User: The target is a putative bacterial pterin-4-alpha-carbinolamine dehydratase.

Target sequence: MKRLSERAFEKLNNASKALKNNEVLEYLHQLDNWIIAKEGETSQLHKSYKFKNFIEALEFTNRIGAIAEEYNHHPAILTEWGKVEVRWWTHSVGGLHLNDFIMAEKSDGLLR

Starting minibinder: QTLEELVAEYEDYLRSQNTFTDEDGQEWIRRLYFFPLDEDGDPDNVGALVVDIRPDGSPAPAQLYIARGNDIRITRLR

In silico complex, binder last:
């Protein structure tokens, strides 16, 4: 299986389906400190990022928003003083898609 | 059960072995083991063991993933 850094964001269609768990684990281990969280029965990638204050947290939030707009794929973001929580999932498949893992890796890349 | 004993138990499930260099310049070998959790080999009932090994062969951080249907758990091993 190719590394996430080598994968391109995919166009979704009616045949797109949520990943099976073997595929999820193949991608999840390639990420740094991301976990699977649940909202109801929907699986989501989740990471909490720490910052020194609210301004830095807000700046990171805006950078996440920028890549979300660039790829037309949008996360849930919770911004607090010193912390940003980010969740990626794909609504049309009701769970996780390769795109969510690609966006998670791009999210980590914003810190370099 | 020690991490070394666990790795020996799962040696036949070795899926991949790749190198990477961390932020401090330390080289690591990441070994990935994939194994079924049931006899049918259902792709939604799988486990994975991720072991980072120093170049001298000694293991260090490891993570165990257990996924059953909608339940995915990650355990850090010592």

All the structures and binding effects discussed here come from computation, and none has been measured.

The binder's I74, on strand 5, has no steady contact with the target. Does I74->R improve predicted binding?

Reply: Yes, it is predicted to bind better. R74 only grazes the target's I35, which does little to explain the gain. This mutant becomes the template, the best design so far, on which the next replacement is made and judged.

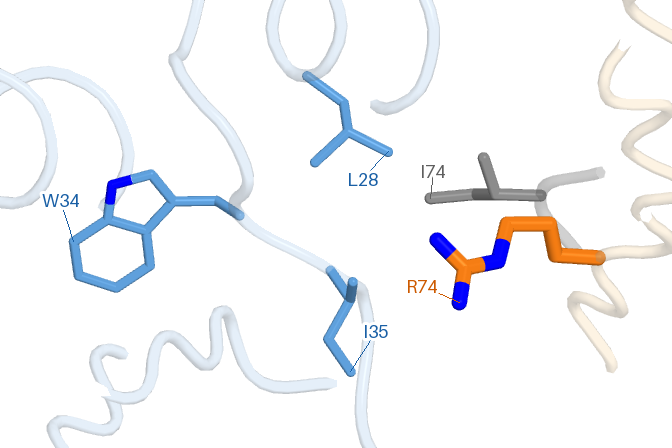
I74->R near the target's L28, W34 and I35, with the old side chain in gray, the new one in orange and target residues in blue. Here and below, any dashes link polar atoms that lie close in one sampled model; a bond that most other predictions lack is treated as absent in the text.

User: The binder's L32, on strand 2, rests against the target's H29. Sort L32->I into one of three bins: stronger binder, weaker binder or no change.

Reply: Weaker binder, by prediction. I32 still meets the target's H29, so the contacts leave the drop unexplained. Isoleucine branches closer to the backbone and may cover this helix surface less well. The template keeps L32.

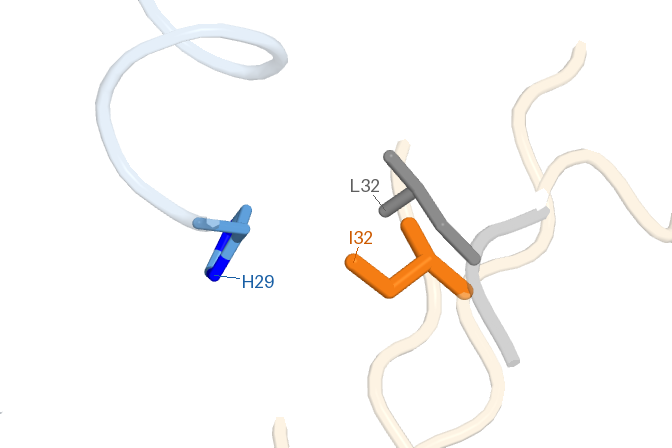
L32->I beside the target's H29.

User: On strand 3, the binder's V46 nestles against the target's N21 and N22. If we introduced V46->F, should we expect the binder to improve?

Reply: No, expect a steep decline. The mutant cannot be placed on the target with any confidence, which suggests that a phenyl ring is too large for the space valine fills. V46 stays.

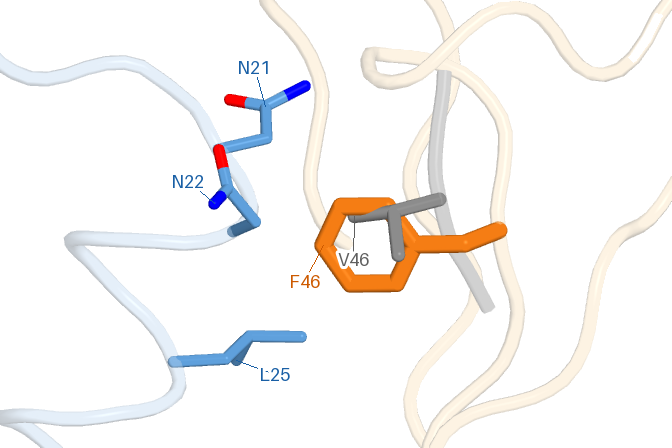
V46->F with the target's N21, N22 and L25.

User: Back at the binder's L32, which touches the target's H29, is L32->F likely to strengthen binding?

Reply: Yes, likely. F32 lies across the target's L25, E26 and H29, and the binder's R30 gains a hydrogen bond to the backbone of the target's L31. A broad nonpolar ring probably covers this helix better than leucine or isoleucine.

There are apparent costs. The binder's F34 loses the target's L25 and E26, the binder's V50 loses the target's H29, and the binder's E23 comes near the target's D32, which is also negative. Even so, F32 joins the template.

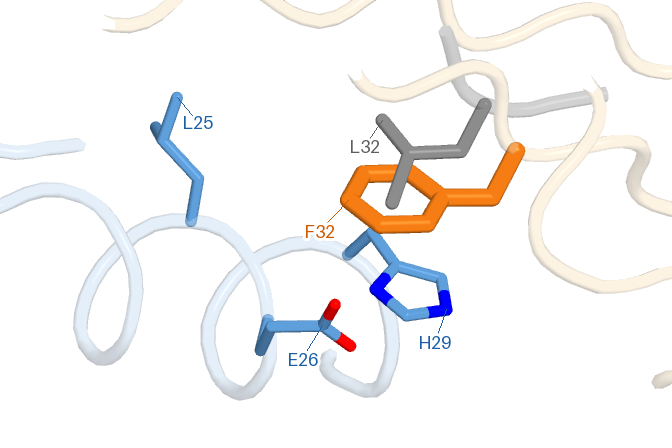
L32->F with the target's L25, E26 and H29.

User: The binder's loop residue N70 hydrogen-bonds through its backbone to the target's K38. Does N70->D improve predicted binding?

Reply: No, it makes predicted binding much worse. Aspartate might seem a natural partner for lysine, but D70 only brushes the target's K38 and the backbone bond is gone. The binder shifts, and its R30 loses its hydrogen bonds to the backbone at the target's H29 and L31. The added charge may upset the way this loop sits. N70 is retained.

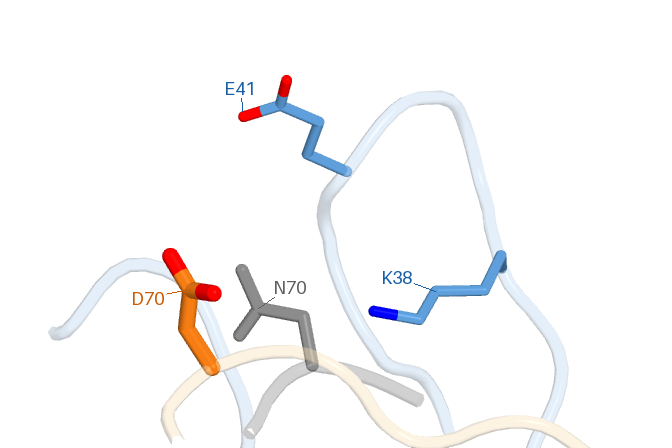
N70->D near the target's K38 and E41.

User: The binder's R15, on strand 1, forms a salt bridge with the target's E26. Which bin does R15->A fall into: stronger, weaker or unchanged?

Reply: Weaker, in the prediction. A15 makes no lasting contact, and the binder's R30 also loses its bond to the backbone of the target's L31. Alanine has neither the reach nor the charge to pair with glutamate, so the missing salt bridge is the likely cause. The template keeps R15.

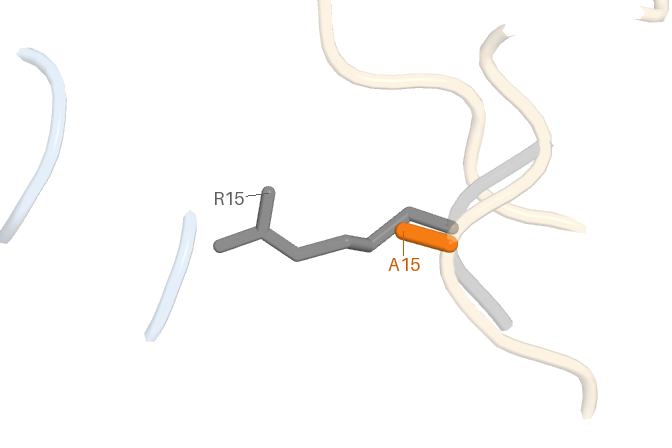
R15->A, with the old binder laid onto the new pose and no target residue close enough to be drawn.

User: The backbone of the binder's G69, in a loop, hydrogen-bonds to the target's N21. Should we expect an improvement from G69->Q?

Reply: No, expect a large decline. No reliable bound arrangement emerges. Glycine allows tight approaches and backbone angles that other residues find costly, and this loop probably needs one or both. G69 remains.

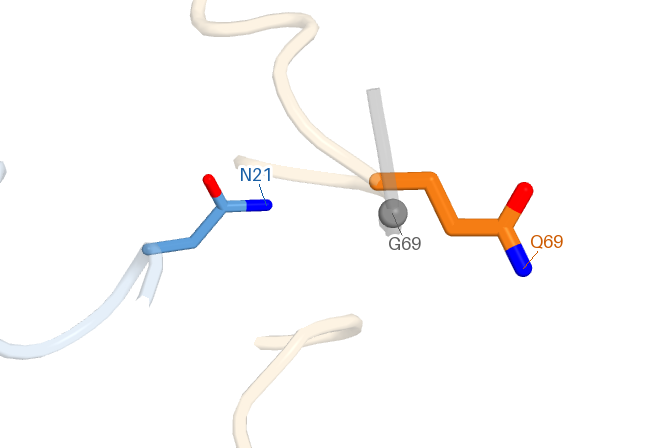
G69->Q beside the target's N21.

User: On strand 1, the binder's N18 makes only glancing contact with the target's R3. Is N18->L likely to strengthen binding?

Reply: Yes, the predictions favor it. L18 settles against the target's Q30, and the binder's S16 gains a hydrogen bond to the target's H29. The binder's E23 also no longer sits close to the target's D32. Leucine plausibly fits against the carbon stem of glutamine and helps seat this edge of the binder. L18 is carried forward.

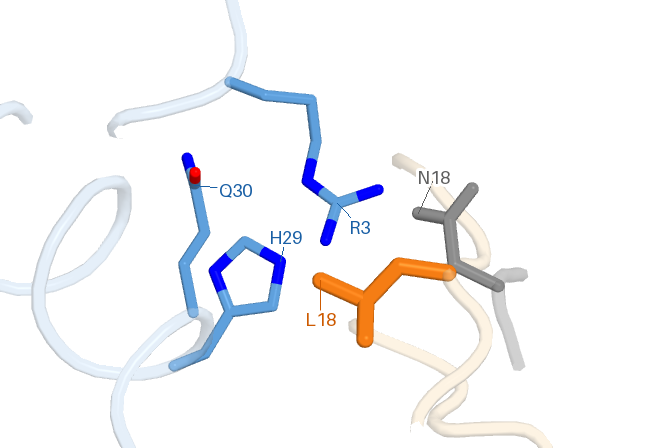
N18->L with the target's R3, H29 and Q30.

User: The binder's F34, on strand 2, leans on the target's N22. Does F34->M improve predicted binding?

Reply: Yes, the modelled binding improves. M34 keeps the contact with the target's N22, and the binder's A48 now reaches the target's L25. With a ring already at binder position 32, a slimmer, flexible neighbor may let the sheet lie closer to the helix. M34 enters the template.

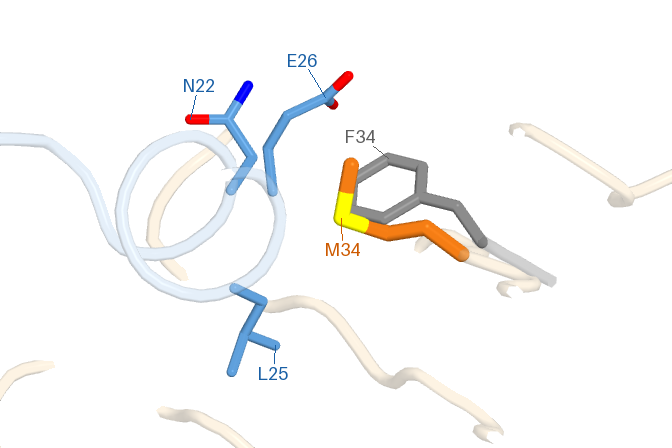
F34->M with the target's N22, L25 and E26.

User: The binder's R74 just skims the target's I35. Sort R74->V as stronger, weaker or no change.

Reply: No change is predicted. V74 has no steady target contact. Arginine's earlier advantage over isoleucine therefore seems not to reflect any need for a positive charge here, and the contacts do not explain it. The template keeps R74.

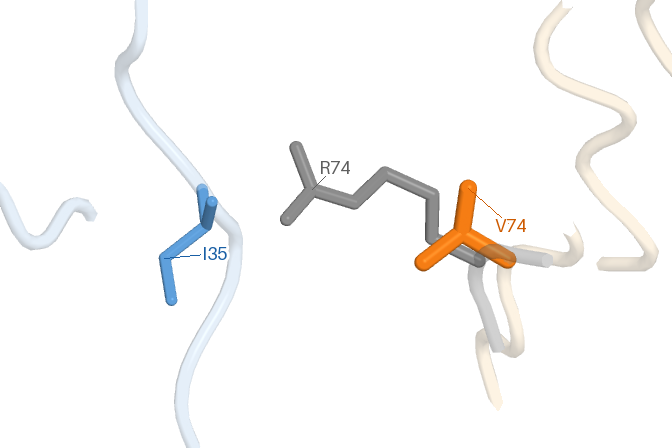
R74->V near the target's I35.

User: On strand 4, the binder's A67 sits against the target's N21. If we introduced A67->E, should we expect the binder to improve?

Reply: No, expect a sharp decline. The prediction yields no trustworthy complex. Glutamate probably brings too much bulk and polarity to a tight spot that suits a methyl group. A67 stays.

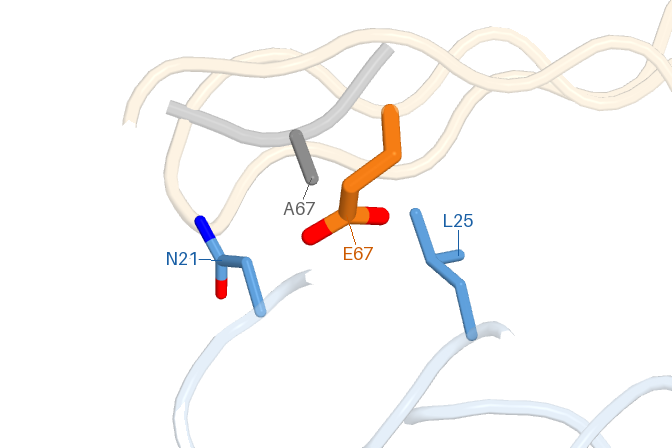
A67->E with the target's N21 and L25.

User: The binder's F32 spans the target's L25, E26 and H29. Is F32->H likely to strengthen binding?

Reply: No, it probably weakens it a great deal. H32 touches and hydrogen-bonds to the target's H29 but loses the target's L25 and E26, although the binder's M34 picks up that leucine. The new bond seems a poor trade for nonpolar coverage, which would also explain why phenylalanine does best of the residues tried here. F32 is kept.

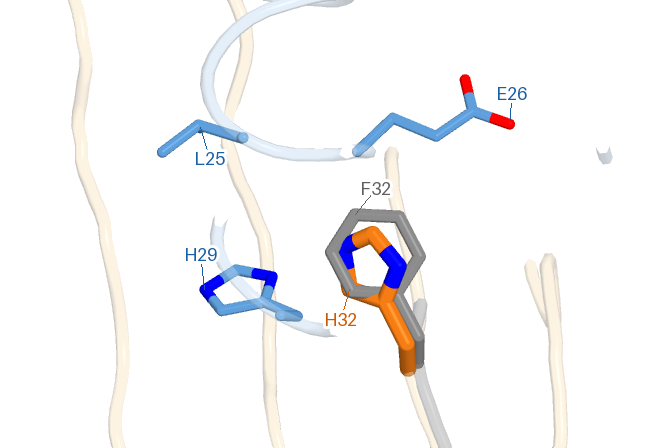
F32->H with the target's L25, E26 and H29.

User: The binder's loop residue P43 contacts the target's K20 and N22, with a backbone-to-backbone hydrogen bond to the latter. Does P43->Q improve predicted binding?

Reply: No, it is predicted to be roughly neutral. Q43 preserves the same contacts and the hydrogen bond. The backbone's placement appears to matter more than the proline ring. The template keeps P43.

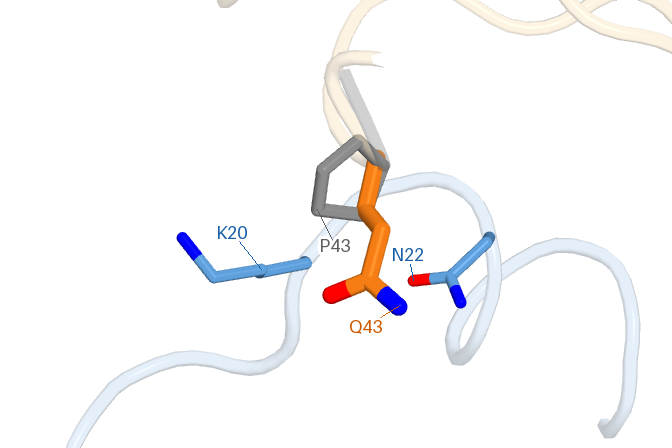
P43->Q with the target's K20 and N22.

User: Return to the binder's A67, against the target's N21. Is A67->N best sorted as stronger, weaker or unchanged?

Reply: A much weaker binder is predicted. N67 loses the target's N21 and only grazes the target's L25. The binder's M34 gains contact with the target's L25 and E26, but that does not compensate. Since neutral asparagine suffers as well as glutamate, size or polarity is a likelier problem than charge alone. A67 remains.

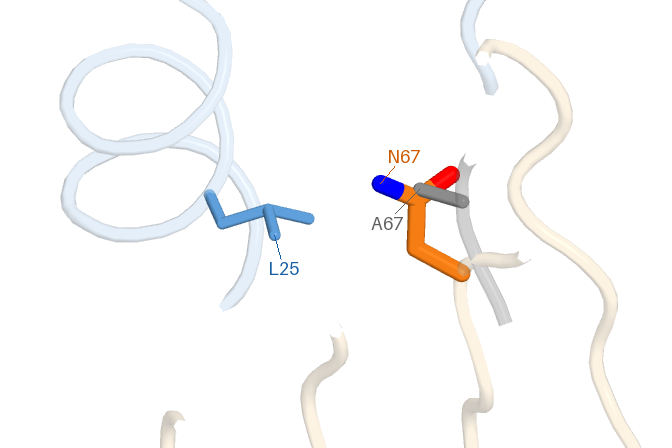
A67->N near the target's L25, with the old binder laid onto the new pose.

User: The binder's V46 touches the target's N21 and N22. Should we expect V46->A to improve the binder?

Reply: No, expect a large drop. A46 still reaches the target's N22 but loses N21, and the binder's P43 no longer packs against the target's N22. Alanine seems to leave a gap where phenylalanine would overfill the space. The template keeps V46.

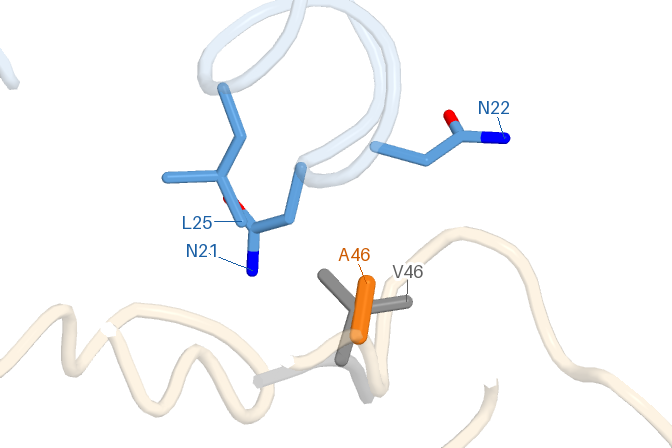
V46->A with the target's N21, N22 and L25.

User: Again at the binder's V46, against the target's N21 and N22, is V46->W likely to strengthen binding?

Reply: No, it probably weakens it severely. As with phenylalanine, the binder finds no dependable position on the target. Taken with the alanine result, this points to a site closely matched to valine's size. V46 stays.

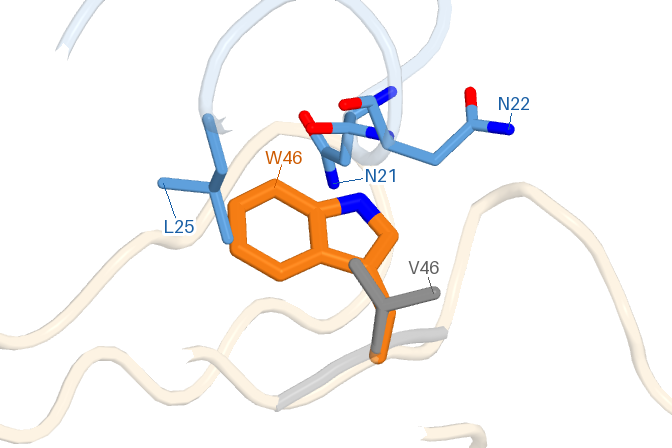
V46->W with the target's N21, N22 and L25, the mutant laid onto the template's pose.

User: The binder's G69 makes its backbone hydrogen bond to the target's N21. Does G69->Y improve predicted binding?

Reply: No, it makes predicted binding far worse, and the bound arrangement is again too uncertain to read. Tyrosine and glutamine differ chemically yet fare alike, suggesting that the loop depends on glycine's small size or backbone freedom. G69 is retained.

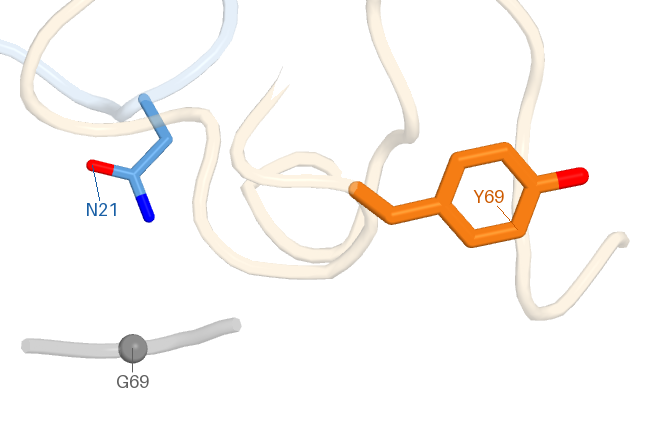
G69->Y beside the target's N21, the mutant laid onto the template's pose.

User: Which design comes out best overall?

Reply: The template carrying I74->R, L32->F, N18->L and F34->M. It is predicted to bind far better than the starting design, and its interface is modelled with confidence.

Final sequence: QTLEELVAEYEDYLRSQLTFTDEDGQEWIRRFYMFPLDEDGDPDNVGALVVDIRPDGSPAPAQLYIARGNDIRRTRLR

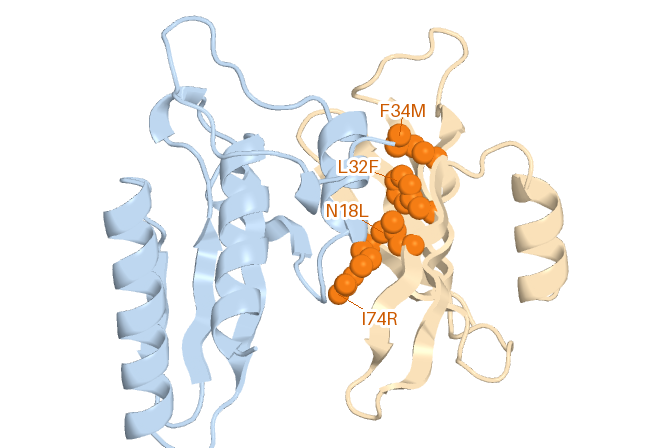
The whole final complex, with the target in pale blue, the binder in pale orange and the side chains that differ from the start as orange spheres.

User: What does this target want from a binder?

Reply: The predictions favor a close fit around the target's N21 and N22. On the binder, that means valine at 46, alanine at 67 and glycine at 69, with backbone hydrogen bonds from positions 43, 44 and 69. Proline and glutamine serve about equally at 43. Nearby, neutral N70 is preferred for its backbone bond to the target's K38.

Along the target's helix from L25 to Q30, they favor nonpolar coverage from the binder: a broad ring at 32, flexible methionine at 34 and leucine at 18. Around these, the binder's R15 pairs with the target's E26, while the binder's S16 and R30 supply hydrogen bonds around the target's H29. The binder's Y65 lies on the target's L25 and L28, though its importance is untested, like that of S16, R30 and D44. Binder position 74 is peripheral and takes arginine or valine about equally well.

The changes to avoid in the binder, by these predictions, are large side chains at 69, larger polar ones at 67, aromatic rings or alanine at 46, histidine or isoleucine at 32, aspartate at 70 and loss of the arginine at 15.